Scientist: The target is a PPOX class F420-dependent oxidoreductase from Dictyobacter.

Target sequence: MSIEKEQASTPVSFDYLNGEQFILLKTFRKSGQAVPTPVWFAQDQGKLYITTMKGAAKVKRIHNNGSVLLAPCNRGGAVHGPEISGLGRELPLSEQPHAKEVLARKYGLLYKIIMTIGKLRKTQQTILEIQPGQ

Starting minibinder: NDELIRRLRRALRRARRLLARVDDDDDDAATRARIAVAMQDILQAMAAIVRALEDGGLTPSQRRTLRRLFFEFIDIYARFYDRFPDYSPI

A model of the two together, with the target as the first chain:
Amino acid sequence: MSIEKEQASTPVSFDYLNGEQFILLKTFRKSGQAVPTPVWFAQDQGKLYITTMKGAAKVKRIHNNGSVLLAPCNRGGAVHGPEISGLGRELPLSEQPHAKEVLARKYGLLYKIIMTIGKLRKTQQTILEIQPGQ
Amino acid sequence: NDELIRRLRRALRRARRLLARVDDDDDDAATRARIAVAMQDILQAMAAIVRALEDGGLTPSQRRTLRRLFFEFIDIYARFYDRFPDYSPI
């Protein structure tokens, strides 16, 4: 279905997310059911980066279907701006250092706490990259 | 300082109470929001602890208490994540 593309007289971009702390990220089950997750994100060069645990369900959903929806939201997930499409992928390890620097710059101490939680839980973090959808 | 420790203890009790009260089958929007907010509040509490430990001006007893609280916040965050992984901001 192409209803969202009928609105796209303007190029899709993430510029309207400048200044936002959270997006409500929708990833999809194989059934097509949307799973909304409020997440931290950082923007760089027209892309979004999200850190998460490597075994997280949202990573598995993106491996199965990279098409996502996202919108700016408050800390409880209530949306306050337009929902747009994106294309997500898990970054290979070689691309993760740059994304980690971008996330660390935005979140500072909070990013370090996330990494500490991962070390203490003996879990591996990974990075999702989202590009604007077409 | 002692006021920060009191606020942190209250925050920890609130988080534990919420986790204990929430039914695994309860997935309405208000409950999801409460869980997401609670998990973010835990991360903010941990940040406040780190800043206090870095800023100095603490007695040895206050430093020990803050380190203990930091570990307790890690534990409660992990328990929230294990039950509600889709509501985690990470």
């Amino acid at each position: 279905m192409s209803i969202e593309k009928e609105q796209a007289s303007t190029p899709v971009s993430f510029d309207y997310l400048n200044g936002e702390q959270f997006i409500l990220l929708k990833t999809f089950r194989k059934s097509g059911q949307a799973v909304p997750t409020p997440v931290w994100f950082a923007q760089d060069q027209g892309k979004l980066y999200i850190t998460t645990m490597k075994g997280a369900a949202k990573v598995k959903r993106i491996h199965n279907n990279g098409s996502v929806l996202l919108a700016p939201c408050n800390r409880g997930g209530a949306v306050h701006g337009p929902e747009i499409s994106g294309l997500g992928r898990e970054l290979p390890l070689s691309e993760q250092p740059h994304a980690k620097e971008v996330l660390a710059r935005k979140y500072g101490l909070l990013y370090k706490i996330i990494m500490t939680i991962g070390k203490l839980r003996k879990t591996q973090q990974t990075i999702l990259e989202i590009q604007p959808g077409q | 300082n002692d006021e920060l420790i009191r606020r942190l203890r209250r925050a920890l009790r609130r988080a534990r109470r919420l986790l204990a009260r929430v039914d695994d089958d309860d997935d309405d929007a208000a409950t999801r929001a409460r869980i997401a907010v609670a998990m973010q509040d835990i991360l903010q509490a941990m940040a406040a602890i780190v800043r206090a430990l870095e800023d100095g001006g603490l007695t040895p007893s206050q430093r020990r208490t803050l380190r203990r609280l930091f570990f307790e916040f890690i534990d409660i965050y992990a328990r929230f994540y294990d039950r509600f992984p889709d509501y985690s901001p990470i």

Colleague: All structures and effects on binding here are a model's predictions, presumably reasonable guesses but not measurements.

Scientist: Binder Leu43 rests against target Trp40, and binder Ala78 against target Arg121. Where does p.Leu43Val + p.Ala78Gly stand relative to the starting design?

Colleague: Ahead in predicted binding, so it becomes the parent sequence. Val43 keeps target Trp40 and adds Ile113, while Gly78 only grazes Arg121. Binder Ile74 gains target Ile117, though binder Pro89 loses Trp40. Smaller side chains may let the helices settle differently, but neither mutation can be credited alone.

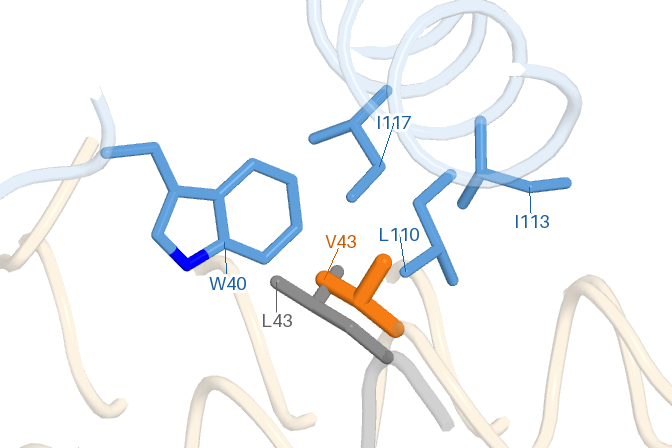
Binder p.Leu43Val, with the old side chain gray, the new one orange, and target Trp40, Leu110, Ile113 and Ile117 blue. Each close-up shows one of several predicted models, with close polar atoms joined by dashes; a bond that most other predictions lack is treated as absent in the text.

Scientist: Glu54, in the binder's second helix, has no lasting target contact. True or false: p.Glu54Arg would favor binding.

Colleague: False; predicted binding is unaffected, and the parent stays. Arginine finds no steady partner either, which probably explains why reversing the charge matters little.

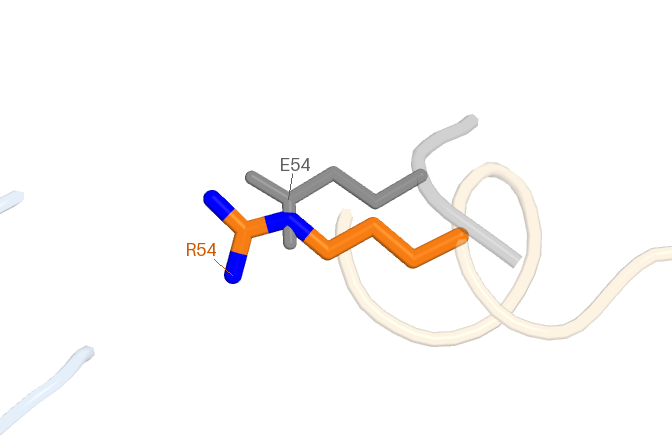
Binder p.Glu54Arg, with no target residue close enough to draw.

Scientist: On that helix, Gln44 touches target Leu110 and Val50 touches target Leu109. Should I expect p.Gln44Asp + p.Val50Ile to boost binding?

Colleague: No, expect a decline, so both are dropped. Asp44 forms a salt bridge with target Arg75 and Ile50 adds target Ile113, but the binder's third helix loses contacts with target Thr116 and Ile117. Those losses may outweigh the gains, though the mutations' separate effects are unknown.

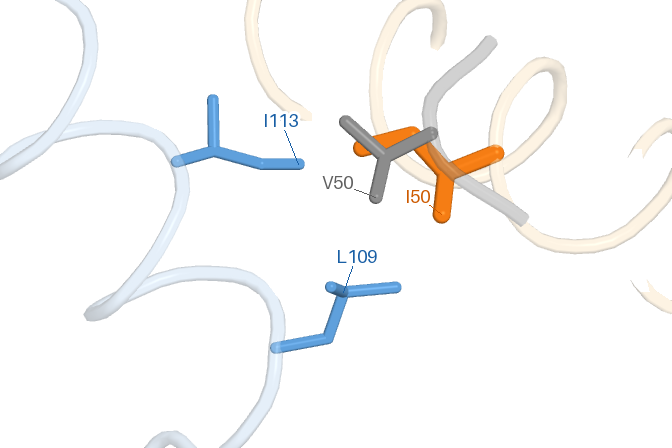
Binder p.Val50Ile beside target Leu109 and Ile113.

Scientist: Also in the second helix, Ala36 meets target Pro38, and Met46 lies against target Ile113 and Ile117. Assess whether p.Ala36Val + p.Met46Ile damages binding.

Colleague: It does; modelled binding suffers, and the parent stays. Both positions keep their partners, but binder Phe70 loses target Thr116. Either beta-branched replacement might fit awkwardly enough to shift the neighboring helix.

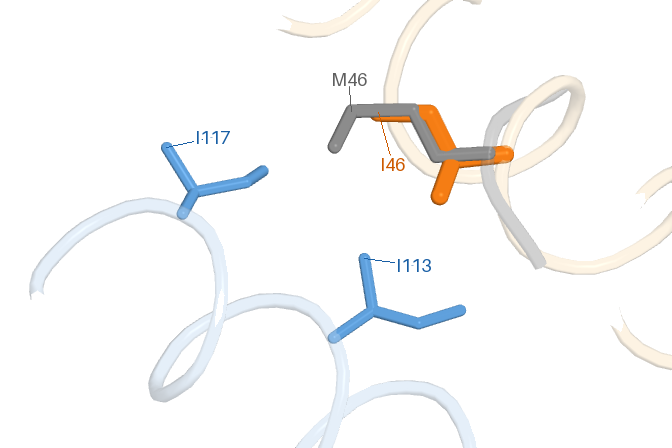
Binder p.Met46Ile beside target Ile113 and Ile117.

Scientist: Binder Asp41 forms a salt bridge with Arg75 in a target loop. Would p.Asp41Asn be a step backward?

Colleague: No, the prediction is more like standing still, so aspartate remains. Asparagine hydrogen-bonds to the same arginine, suggesting that a neutral polar partner can do the job.

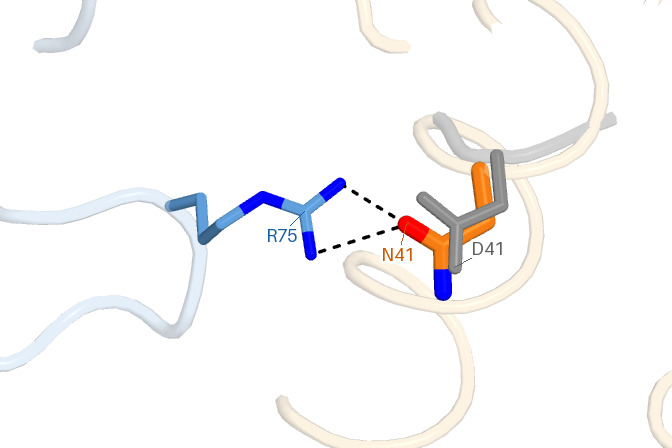
Binder p.Asp41Asn with target Arg75.

Scientist: Thr31, in the binder's second helix, makes no consistent target contact. Where does the p.Thr31Leu mutant stand?

Colleague: Level with the parent sequence in predicted binding, and it isn't kept. Leucine also stays off the target, so its extra hydrophobic surface presumably goes unused.

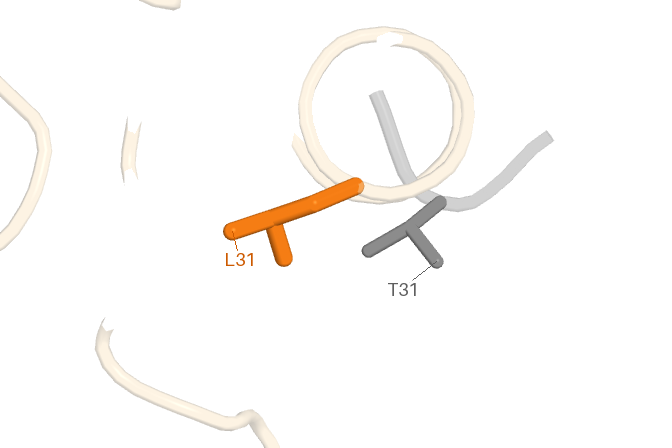
Binder p.Thr31Leu, with no target residue within drawing range.

Scientist: Ile74, in the binder's third helix, contacts target Ile117 and Leu120. True or false: p.Ile74Val would favor binding.

Colleague: True, as predicted, and this mutant becomes the parent sequence. Val74 retains only Leu120, but binder Val43 gains target Leu110, binder Ile90 gains target Thr51, and binder Pro89 recovers its backbone hydrogen bond with target Trp40. Removing one carbon may let the wider interface seat better.

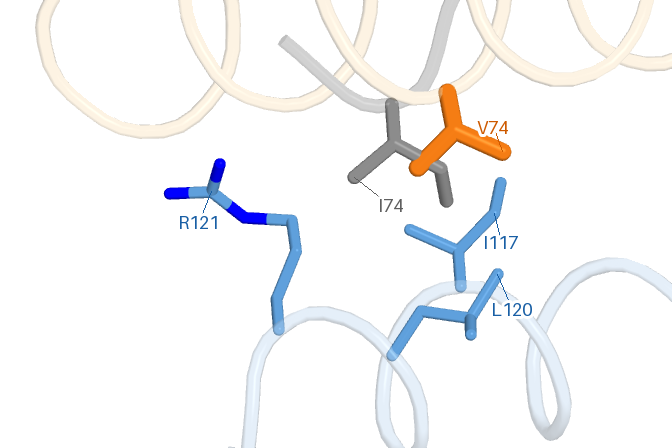
Binder p.Ile74Val near target Ile117, Leu120 and Arg121.

Scientist: A turn along, binder Tyr77 leans on target Ile117. Should I expect p.Tyr77Phe to boost binding?

Colleague: No, expect no real change; tyrosine stays. Phenylalanine preserves that contact, so the hydroxyl appears dispensable.

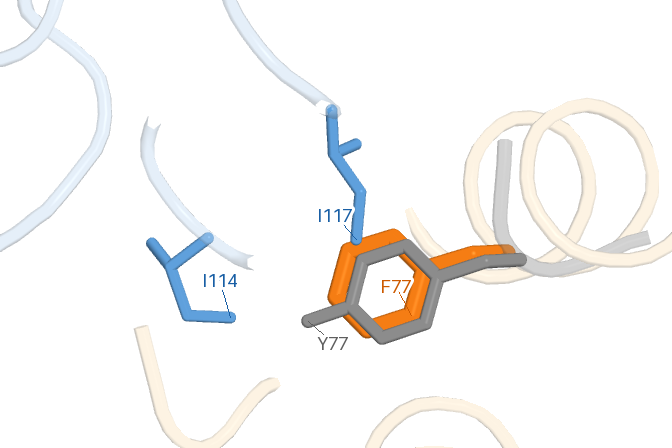
Binder p.Tyr77Phe near target Ile114 and Ile117.

Scientist: Phe71, on the same binder helix, touches target Leu120. Assess whether p.Phe71Leu damages binding.

Colleague: It doesn't; computed binding is stable, and the parent is unchanged. Leucine scarcely reaches Leu120, while binder Val74 picks up target Ile117 and Arg121. The ring's contact may be minor, or those gains may compensate.

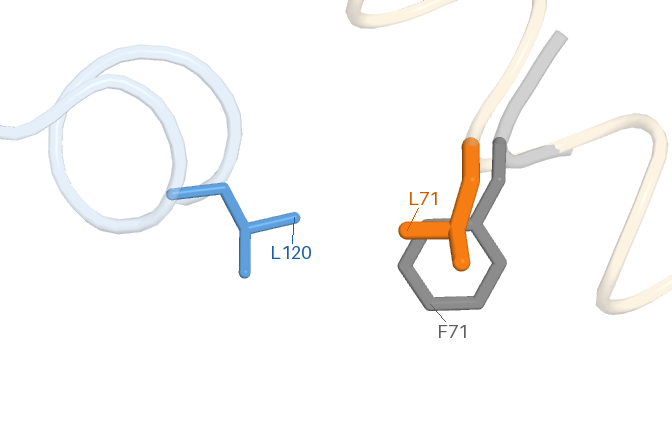
Binder p.Phe71Leu with target Leu120.

Scientist: Val37, in the binder's second helix, sits against target Arg75. Would p.Val37Trp be a step backward?

Colleague: Yes, predicted binding worsens, so valine stays. Tryptophan keeps Arg75 and adds target Gly76. The contacts don't explain the decline, though such a large ring may crowd this loop.

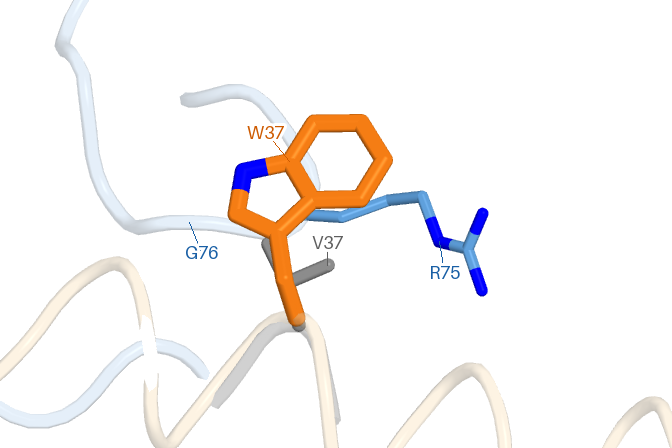
Binder p.Val37Trp beside target Arg75 and Gly76.

Scientist: Binder Met46 contacts target Ile113 and Ile117, while binder Arg51 lies against target Leu109. Where does p.Met46Gln + p.Arg51Gln stand?

Colleague: Far behind the parent sequence in the predictions, so both are discarded. Gln46 still meets both isoleucines, Gln51 only brushes Leu109, and binder Val43 loses target Leu110. Burying a polar amide against hydrocarbon is plausibly costly, but this pair doesn't isolate that effect.

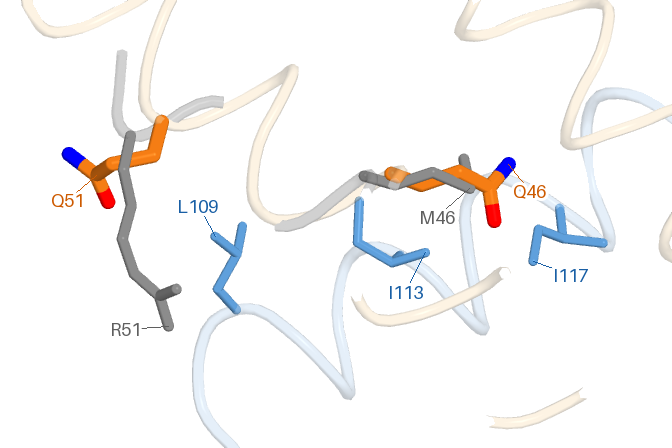
Binder p.Met46Gln + p.Arg51Gln with target Leu109, Ile113 and Ile117.

Scientist: Take binder Met46 again, on those isoleucines, and binder Phe71, on target Leu120. True or false: p.Met46His + p.Phe71Val would favor binding.

Colleague: False; it is predicted to disfavor binding strongly, and the parent stays. Histidine touches both isoleucines, while Val71 has no steady target contact. Since weakening that contact with p.Phe71Leu is tolerated, I suspect the polar histidine ring, although valine could contribute.

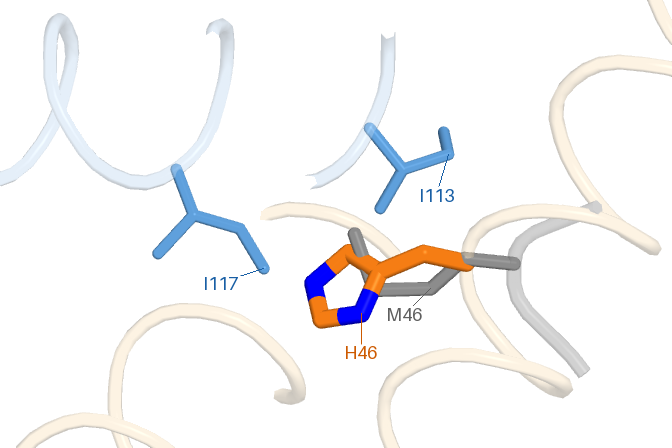
Binder p.Met46His beside target Ile113 and Ile117.

Scientist: Back to binder Asp41 and its salt bridge with target Arg75. Should I expect p.Asp41Tyr to boost binding?

Colleague: No, expect a decline; aspartate is retained. Tyrosine makes no lasting contact with the target. Given that asparagine is tolerated, the likely cost is losing a polar interaction with Arg75, more than losing the charge.

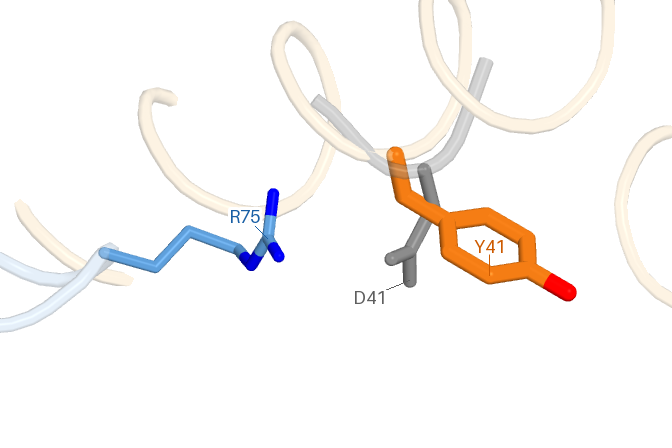
Binder p.Asp41Tyr with target Arg75.

Scientist: Binder Tyr77 still rests on target Ile117. Assess whether p.Tyr77Lys damages binding.

Colleague: It doesn't; predicted binding holds steady, and the parent stays. Lysine touches Ile117, probably through its hydrocarbon stem, and binder Asp75 gains a salt bridge with target Arg121. Together with phenylalanine, this suggests that some nonpolar surface suffices here, aromatic or otherwise.

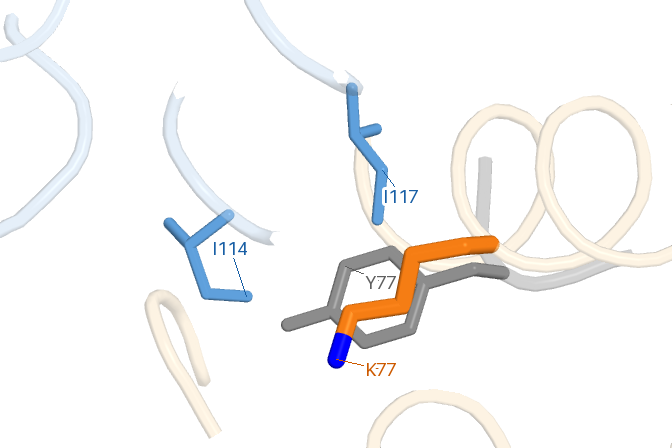
Binder p.Tyr77Lys near target Ile114 and Ile117.

Scientist: Ala47, in the binder's second helix, nestles against target Leu109. Would p.Ala47Ser be a step backward?

Colleague: Yes, modelled binding worsens, so alanine remains. Serine keeps the contact, but its hydroxyl probably gives up water beside a leucine side chain that offers no hydrogen bond in return.

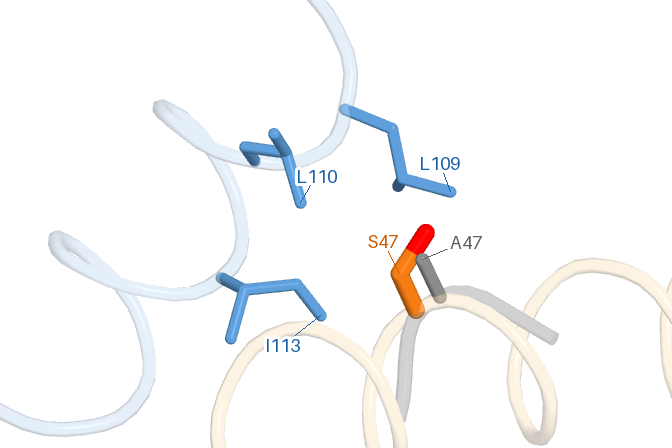
Binder p.Ala47Ser near target Leu109, Leu110 and Ile113.

Scientist: With binder Met46 lying on target Ile113 and Ile117, where does p.Met46Lys alone stand?

Colleague: Far behind the parent sequence in predicted binding, and it is dropped. Lysine reaches both isoleucines, but binder Val43 loses target Leu110 and Ile113, and binder Ala47 loses target Leu109. A charge here seems to unsettle the whole hydrophobic patch, which fits the glutamine and histidine mutants too.

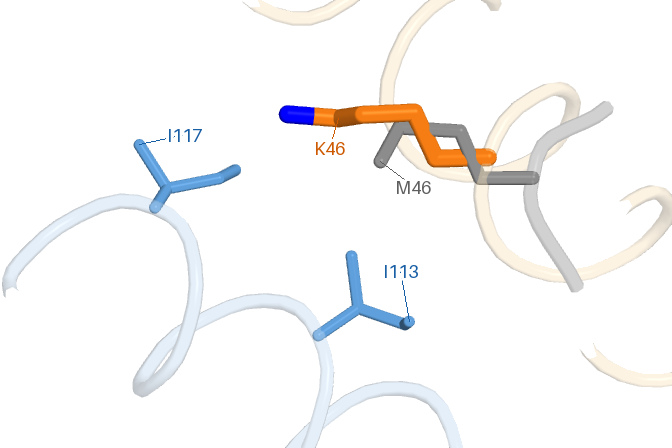
Binder p.Met46Lys beside target Ile113 and Ile117.

Scientist: Ile90, at the tip of the binder's tail, touches target Thr51 and Ile114. True or false: p.Ile90Val would favor binding.

Colleague: True, by the prediction, making this the new parent sequence. Valine keeps both partners, adds target Trp40, and hydrogen-bonds through its backbone to target Thr52. Binder Val74 also regains target Ile117. The shorter side chain may let the tail tuck closer to the target's strands.

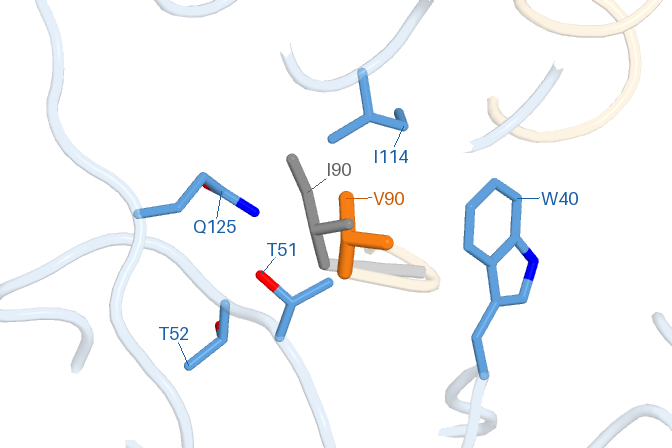
Binder p.Ile90Val among target Trp40, Thr51, Thr52, Ile114 and Gln125.

Scientist: In that tail, Asp86 touches target Val35 and forms a salt bridge with target Arg61. Should I expect p.Asp86Thr to boost binding?

Colleague: No, expect about the same, so aspartate stays. Threonine trades those interactions for contact with target Thr37. The salt bridge may contribute little, or the new contact may offset its loss.

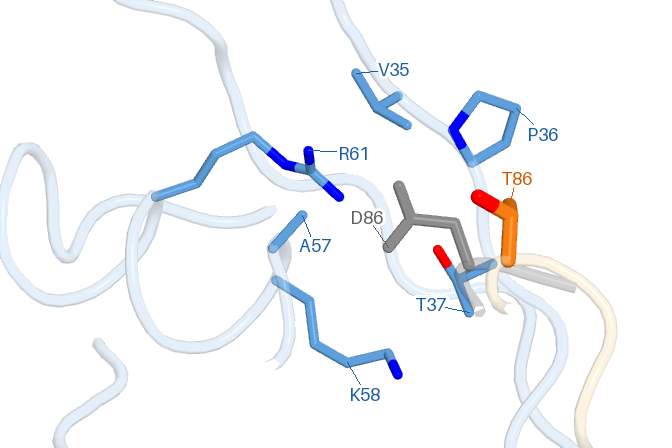
Binder p.Asp86Thr near target residues including Val35, Thr37 and Arg61.

Scientist: Which design comes out best overall?

Colleague: The one carrying p.Leu43Val + p.Ile74Val + p.Ala78Gly + p.Ile90Val. Its predicted binding is far better than the starting design's, and its interface is modelled with confidence.

Final sequence: NDELIRRLRRALRRARRLLARVDDDDDDAATRARIAVAMQDIVQAMAAIVRALEDGGLTPSQRRTLRRLFFEFVDIYGRFYDRFPDYSPV

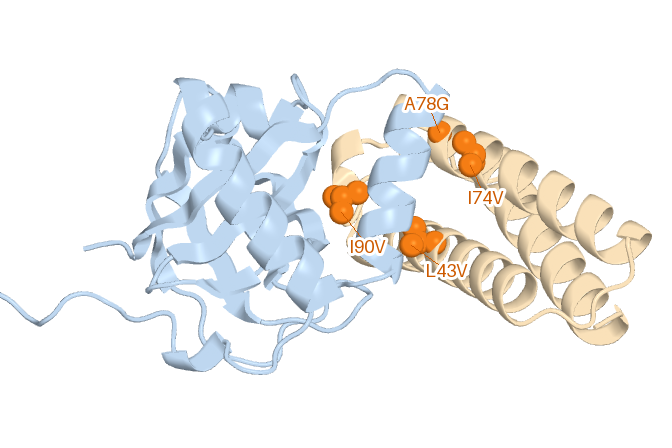
The final complex, with the target pale blue, the binder pale orange, and side chains that differ from the start as orange spheres.

Scientist: So what does this target want from a binder?

Colleague: The predictions favor nonpolar side chains against the target's helical patch of Leu109, Leu110, Ile113, Ile117 and Leu120. The binder covers it with flexible Met46, small Ala47 and compact Val43, Val50 and Val74. Valine is favored over isoleucine at binder positions 74 and 90, and the tail's Pro89 and Val90 use their backbones to hydrogen-bond with target Trp40 and Thr52.

Around target Arg75, the favored binder has a modest Val37, Gln40 bonding to the target backbone, and a short hydrogen-bond acceptor, aspartate or asparagine, at 41. Binder positions 31, 54, 71, 77 and 86 tolerate the single mutations tried, without benefit.

The predictions argue against bulky aromatics at binder positions 37 and 41, a hydroxyl at 47 and, above all, lysine at 46, where other polar side chains are probably unwelcome too.